# Reshaping a nanobody against ribosomal protein L38e

The target is L38e, a protein of the large (50S) ribosomal subunit, from the TACK group of archaea.

Target sequence: MIDRCNEMPQEIKDREEFLKKMEYAEKIIVVRRLPRYIKIKARTKRRLYTIKLYDEKEAEEILKHAKVDVIEY

The site runs along a helix and into the following loop, mixing charged side chains with hydrophobic patches. The binder is a 117-residue nanobody, numbered sequentially rather than by an antibody scheme.

Starting design: QVQLVESGGGLVQPGGSLRLSCAASRSISGAISAGWYRQAPGKERESVASHGLLGTTDYADSVKGRFTISRDNAKNTVYLQMNSLKPEDTAVYYCTTRANARSPPSWGQGTQVTVSS

Predicted starting complex, target first:
Amino acid sequence: MIDRCNEMPQEIKDREEFLKKMEYAEKIIVVRRLPRYIKIKARTKRRLYTIKLYDEKEAEEILKHAKVDVIEY
Amino acid sequence: QVQLVESGGGLVQPGGSLRLSCAASRSISGAISAGWYRQAPGKERESVASHGLLGTTDYADSVKGRFTISRDNAKNTVYLQMNSLKPEDTAVYYCTTRANARSPPSWGQGTQVTVSS
């Protein structure tokens, strides 16, 4: 049975490209593992998009654009 | 809609301290911003302090080093610790939070802070 293809998570390295995916996110998830990294995940209908960051200020600048509530893990 | 209730205002002498609290009616753990504004009589409302989701803070130049904003997500409360108070800090202080970029900010009703001998 293959009704729908949920793609494997896709890492996006470019900030502006990630912001475009966030426009369509149904859920935004933040995973904080500092000092190693922070990941922001945009769950869209098609795929889970992830950006990996190393700086809280950059992560907060991205999160200011969240159009849905953010869940932190 | 989150409801915000400020407390901790009052009359204090110059050099004194106050701690303002802002109790939220529901979880603020995912809110992208929380902050404090103030408005003195005859003046425009101005930003005092802001606290981002990840803990990044920003302060007005006039309060840097004297005021500290913090957020306690477990208690759904935002704090403003005000030290070394000056008469020019006299104002009504308003708490604000924003859930996400699509949501309008929520505002409290304000709490009066008066710094006078």
């Amino acid at each position: 049975m293959i009704d729908r293809c949920n793609e494997m998570p896709q890492e996006i390295k470019d900030r502006e490209e990630f912001l475009k995916k966030m426009e369509y996110a149904e859920k935004i998830i933040v995973v904080r593992r500092l000092p190693r990294y922070i990941k922001i995940k945009a769950r869209t209908k098609r795929r889970l998009y992830t950006i990996k960051l190393y700086d809280e200020k950059e992560a907060e600048e991205i999160l200011k654009h969240a159009k849905v509530d953010v869940i932190e893990y | 809609q989150v409801q915000l209730v400020e407390s901790g205002g009052g009359l204090v002498q110059p050099g004194g301290s106050l701690r303002l609290s802002c109790a939220a009616s529901r979880s603020i753990s995912g809110a992208i911003s929380a902050g404090w504004y103030r408005q003195a009589p005859g003046k425009e409302r101005e930003s005092v302090a802001s606290h981002g989701l990840l803990g990044t803070t920003d302060y007005a130049d006039s309060v840097k080093g004297r005021f500290t904003i913090s957020r306690d997500n477990a208690k759904n409360t935002v704090y403003l610790q005000m030290n070394s108070l000056k008469p020019e800090d006299t104002a009504v202080y308003y708490c604000t939070t924003r859930a996400n970029a699509r949501s309008p900010p929520s505002w409290g009703q304000g709490t009066q802070v008066t710094v006078s001998s």

Every structure and outcome here is a computational prediction, untested by experiment.

Initially, the binder's CDR2 loop surrounds target Glu60, hydrogen bonding to it through the backbone of residues 53 to 56. Binder Ile32 in CDR1 rests against target Lys64, while CDR3 follows the target from His65 to Asp69. Each step alters the best design so far and is compared with it.

## Step 1: G52S/L53I/G55V

With G52S/L53I/G55V, the nanobody is predicted to bind more weakly, so the starting design stays. The variant cannot be placed reliably on the target. Binder Leu53 and Gly55 had made backbone hydrogen bonds to target Glu60, and replacing two glycines while adding β-branched side chains may strain this turn.

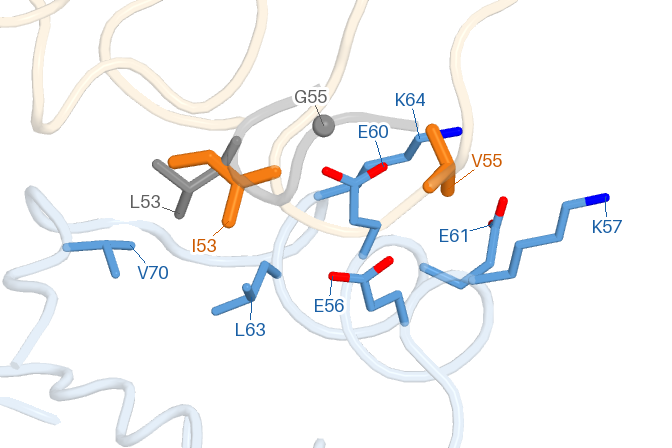
L53I and G55V overlaid on the earlier pose near target Glu60 and Val70, with old side chains gray, new ones orange and target residues blue. The close-ups each come from a single predicted structure, whose polar contacts are dashed; only those that persist from model to model count as bonds in the text.

## Step 2: T56V/R98K/S103R

T56V/R98K/S103R is expected to give a much stronger binder and becomes the best design so far. Valine swaps threonine's hydroxyl for a methyl, giving up a hydrogen bond to target Glu60 but keeping the backbone one. It still touches target Lys57 and Glu60 and now reaches Glu56, while binder Leu54 gains target Val30.

The carbon stems of these charged residues may suit a nonpolar neighbor. Positions 98 and 103 make no lasting contact before or after, but their contribution cannot be separated from valine's.

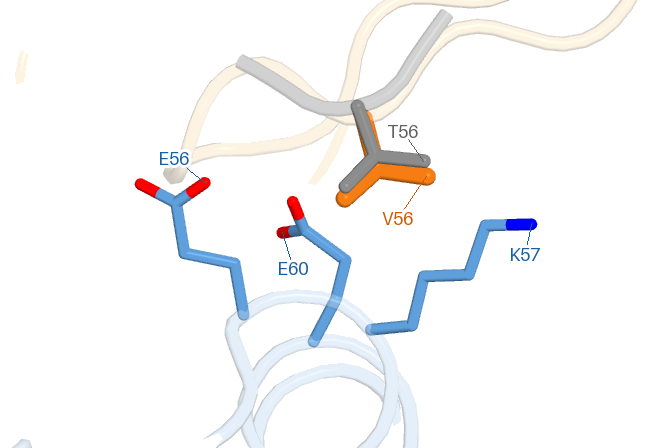
T56V beside target Glu56, Lys57 and Glu60.

## Step 3: L53I/L54A/V56P

Predicted binding is far weaker after L53I/L54A/V56P, which is dropped. No dependable pose emerges. Binder Leu54 had covered target Val30, Arg32, Ala59, Glu60 and Leu63, a surface too broad for alanine. Proline also lacks the backbone NH that position 56 probably offers to Glu60.

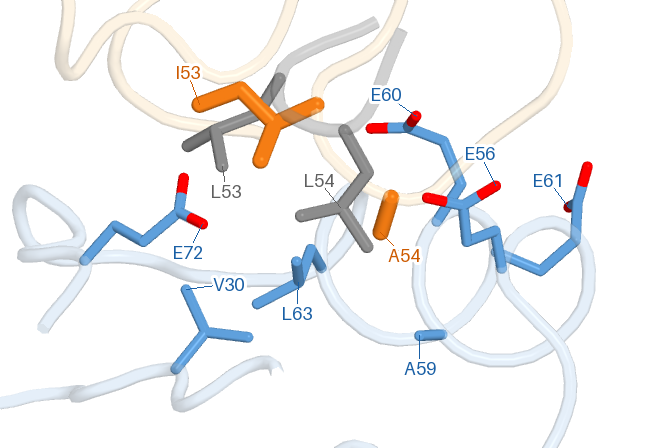
L54A and L53I on the earlier pose, near target Val30, Glu60 and Leu63.

## Step 4: I32E/L54S

I32E/L54S is expected to make a much weaker binder and is set aside. Both replacements turn hydrophobic contacts polar, and the binding position becomes uncertain. Glutamate might pair with target Lys64, but any benefit seems outweighed by losing isoleucine's packing there, leucine's against target Leu63, or both.

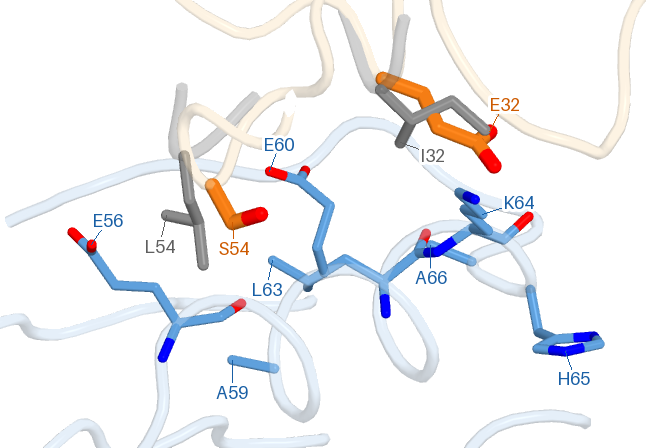
L54S and I32E on the earlier pose, near target Leu63 and Lys64.

## Step 5: V56Y/A99R/A101D

The V56Y/A99R/A101D variant is predicted to bind far more weakly and is not kept. Its placement is unresolved. Tyrosine may be too large for valine's spot on the helix, and aspartate puts a charge where binder Ala101 met target His65 and bonded backbone to backbone with Ala66. Binder Ala99 had only grazed target Asp69.

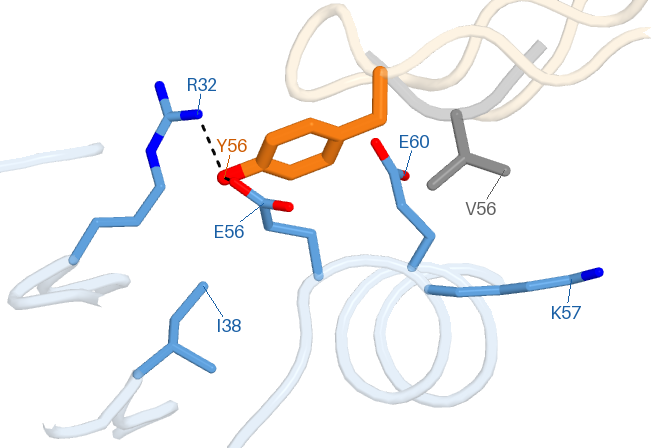
V56Y with target Arg32, Ile38, Glu56, Lys57 and Glu60.

## Step 6: L53Y/V56I/N100D

L53Y/V56I/N100D also yields a much weaker predicted binder and is discarded. No trustworthy complex forms. Binder Asn100 had hydrogen bonded to target Asp69, which aspartate would probably repel. The larger residues at 53 and 56 may also crowd CDR2.

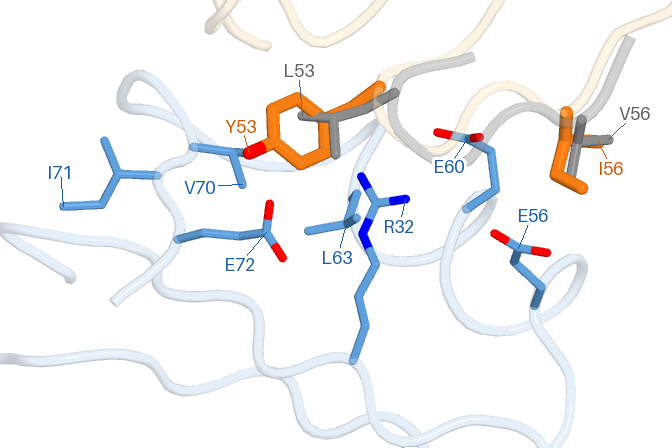
L53Y and V56I near target Glu56, Glu60 and Val70.

## Step 7: I32T/L53V/A101L

After I32T/L53V/A101L, binding is expected to be far weaker, and the step 2 design remains. The docking is uncertain. Smaller side chains could loosen the contacts of binder 32 with target Lys64 and binder 53 with target Val70, while leucine may not fit beside target His65.

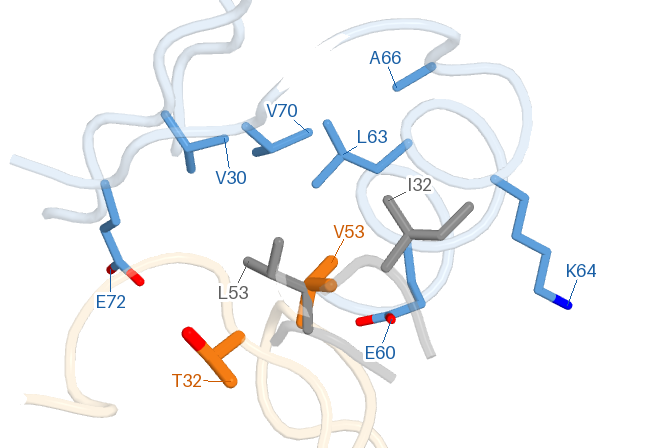
L53V and I32T near target Lys64 and Val70.

## Step 8: S29A/D58H

The nanobody is predicted to bind much more weakly with S29A/D58H, so neither is retained. Neither original residue touches the target consistently, yet the variant has no reliable pose. The contacts do not explain this.

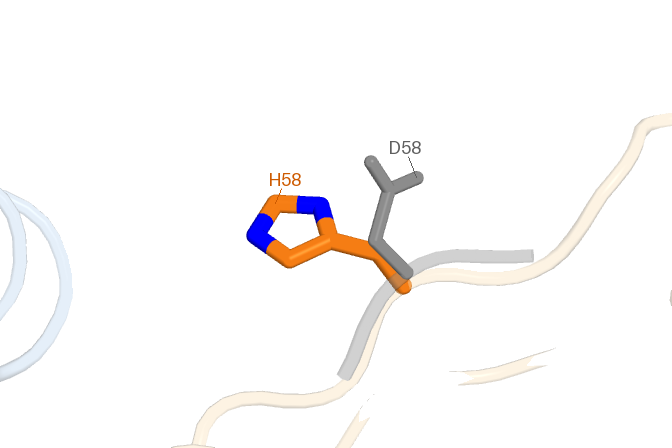
D58H, with no target residue close enough to draw.

## Step 9: G30Y/R102K

G30Y/R102K is predicted to bind more tightly and is carried forward. Binder Gly30 only brushed target Val70, whereas tyrosine lies against both Val70 and Glu72. Lysine preserves position 102's contact with target Lys67, and binder Leu54 adds target Glu56. The ring's extra surface could help, though the two replacements are not separated.

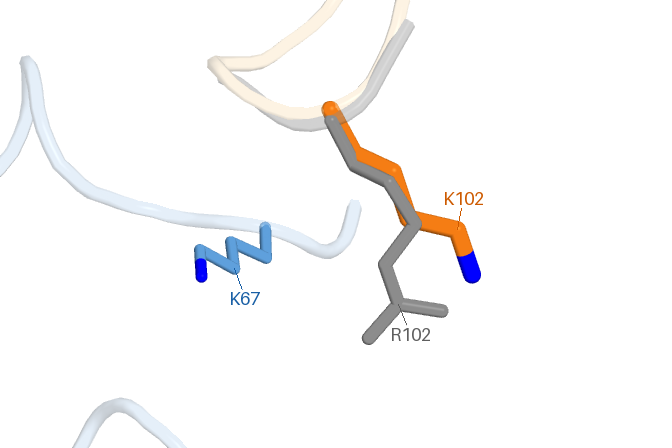
R102K beside target Lys67.

## Step 10: Y30G/G52K/K102R

A far weaker binder is expected from Y30G/G52K/K102R, and the step 9 design stands. The tyrosine contacts disappear, and binder Arg102 brings its positive charge close to target Lys67. Binder Lys52 now presses against target Glu60, but Val56 loses its backbone bond to that residue and Leu54 loses target Val30.

This variant is the step 2 design plus G52K, so the lysine appears to disturb CDR2 despite its complementary charge.

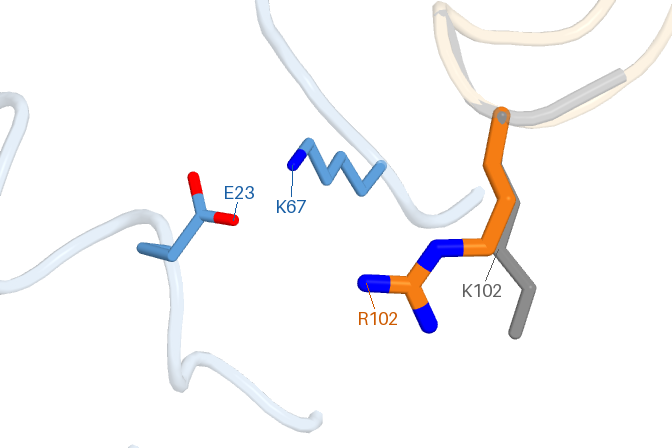
K102R with target Glu23 and Lys67.

## Step 11: Y30D/I32Y/L54K

Y30D/I32Y/L54K is predicted to bind much more weakly and goes no further. Its orientation is undetermined. Aspartate could repel target Glu72, tyrosine adds bulk against target Lys64, and lysine puts a charge into leucine's largely nonpolar seat near target Arg32.

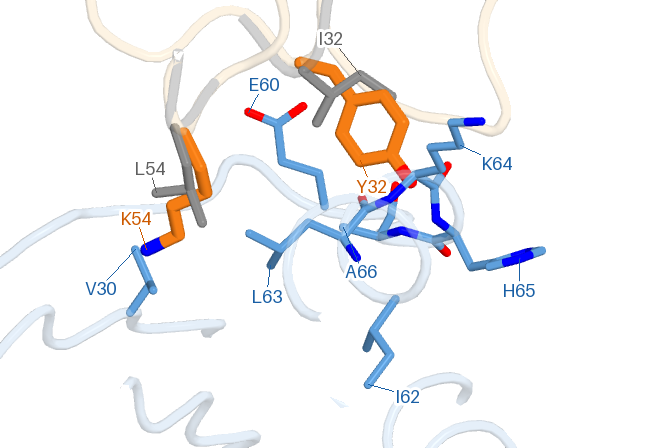
L54K and I32Y on the earlier pose, near target Val30, Leu63 and Lys64.

## Step 12: Y30G/S33E/D58H

With Y30G/S33E/D58H, the nanobody is expected to be a stronger binder, making this the best design so far. Position 30 returns to skimming target Val70, and positions 33 and 58 have no persistent contact before or after, so the interface offers no clear explanation.

Tyr30 is evidently dispensable here. D58H also appeared in step 8, a reminder that a combined result says little about each member.

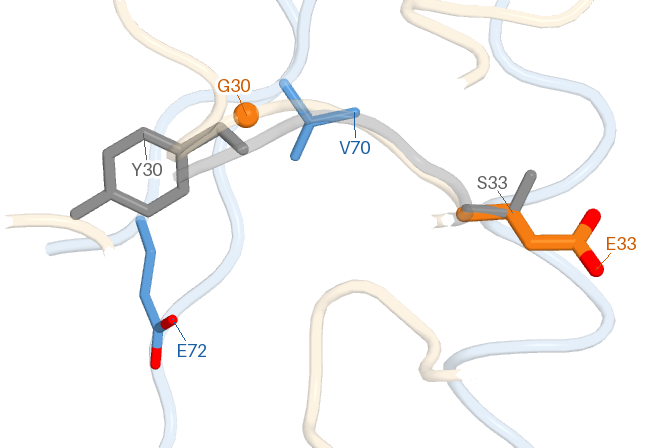
Y30G and S33E with target Val70 and Glu72.

## Step 13: G30Y/N100D/K102D

Binding is predicted to be far weaker for G30Y/N100D/K102D, which is rejected. The complex is poorly defined. Tyr30 was accommodated earlier, so suspicion falls on the aspartates. Binder Asp102 might attract target Lys67, but Asp100 again sets an acid where asparagine bonded to target Asp69.

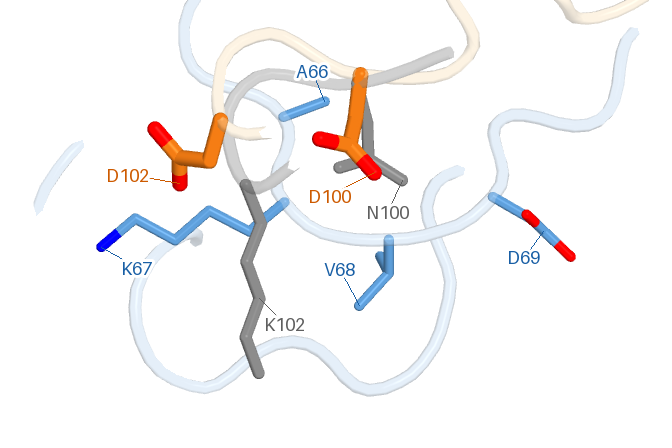
N100D and K102D near target Lys67 and Asp69.

## Step 14: G52D/L53Y/A99G

G52D/L53Y/A99G gives a much weaker expected binder, leaving the step 12 design in place. No credible pose is found. Aspartate brings a like charge toward target Glu60, tyrosine alters the fit against target Val70, and glycine may loosen CDR3.

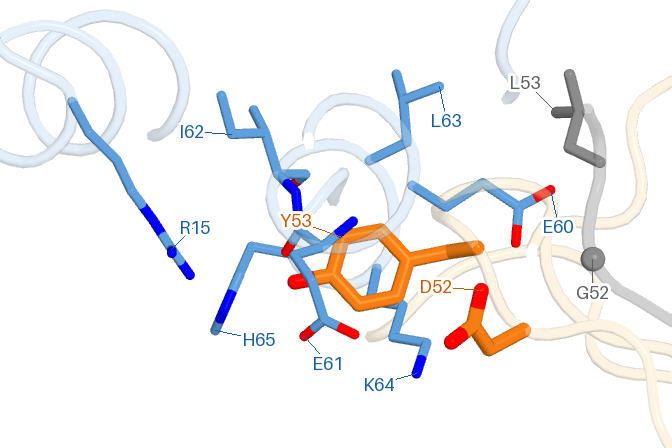
L53Y and G52D on the earlier pose, near target Glu60 and Lys64.

## Step 15: G30D/G52P/N100T

The G30D/G52P/N100T variant is predicted to bind far more weakly and is abandoned. It cannot be positioned with certainty. Proline may distort the entry to CDR2, threonine may not reach target Asp69 as asparagine did, and aspartate adds a charge near target Val70.

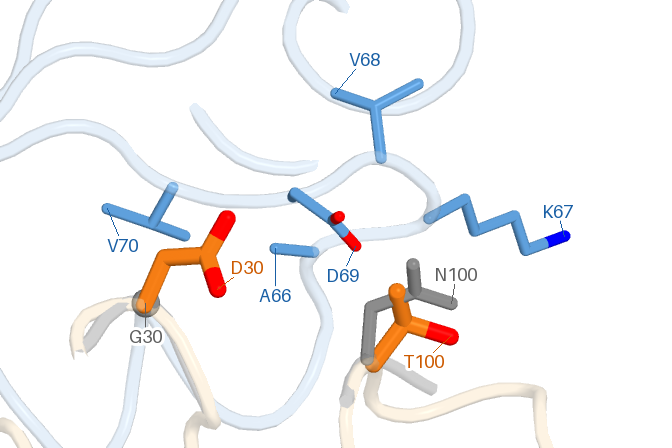
N100T and G30D on the earlier pose, near target Asp69 and Val70.

## Step 16: L54D/V56F/N100I

L54D/V56F/N100I is expected to be a much weaker binder and is not adopted. It too lacks a settled pose. Aspartate replaces the broad leucine contact with an acid beside target Glu60, phenylalanine may crowd the helix, and isoleucine's side chain cannot hydrogen bond to target Asp69.

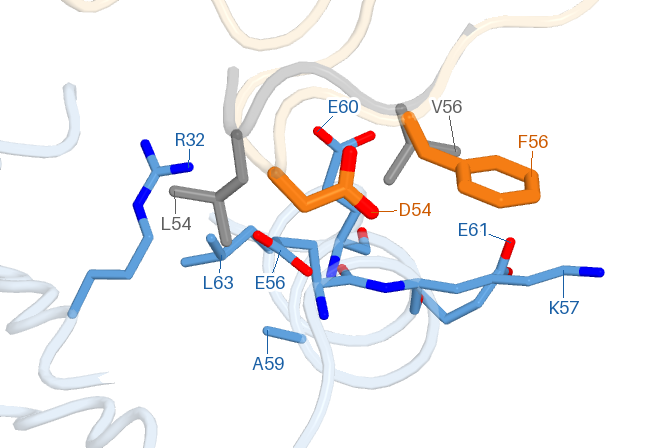
L54D and V56F on the earlier pose, near target Glu56, Glu60 and Leu63.

## Step 17: I32Y/G55S/N100F

With I32Y/G55S/N100F, predicted binding is again far weaker, and the variant is dropped. Its placement is unreliable. Rings replace the binder's contacts with target Lys64 and Asp69, while serine may restrict the glycine turn around target Glu60.

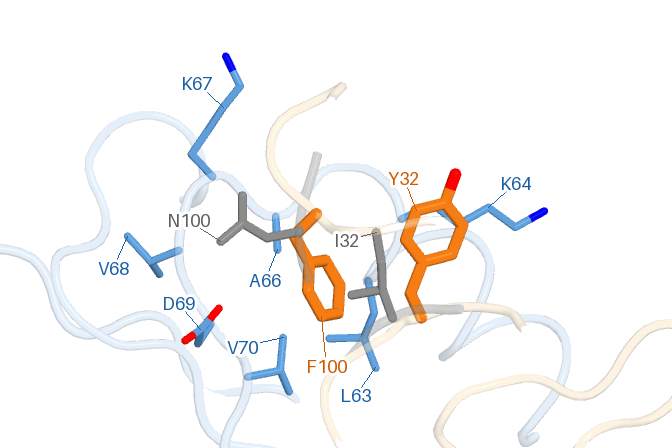
N100F and I32Y near target Lys64, Lys67 and Asp69.

## The resulting design

The step 12 design is the best overall, carrying S33E/T56V/D58H/R98K/R102K/S103R. It is predicted to bind much more tightly than the start, with a confidently modelled interface.

Final design: QVQLVESGGGLVQPGGSLRLSCAASRSISGAIEAGWYRQAPGKERESVASHGLLGVTHYADSVKGRFTISRDNAKNTVYLQMNSLKPEDTAVYYCTTKANAKRPPSWGQGTQVTVSS

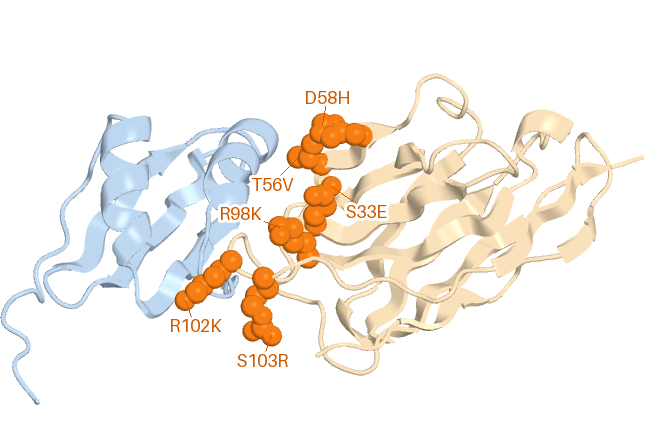
The whole final complex, with the target pale blue, the binder pale orange and side chains that differ from the start as orange spheres.

## What this target wants

Because replacements came in groups, these preferences are inferences. The predictions favor a CDR2 whose backbone surrounds target Glu60, with glycine at 52 and 55, leucine at 53 against target Val70, and a compact valine at 56. Binder Leu54 makes the broadest contact, including target Val30, Arg32 and Leu63, and appears to need its hydrophobic bulk.

Elsewhere, they favor binder Ile32 against target Lys64, a neutral hydrogen-bonding Asn100 at target Asp69, and a small Ala101 by target His65 and Ala66. Lysine is accommodated at 102, beside target Lys67.

The predictions discourage shrinking or charging position 54, putting proline or aromatic rings into the CDR2 turn, and placing acids next to target Glu60 or Asp69. Even an opposite charge seems a poor trade if it costs a backbone hydrogen bond.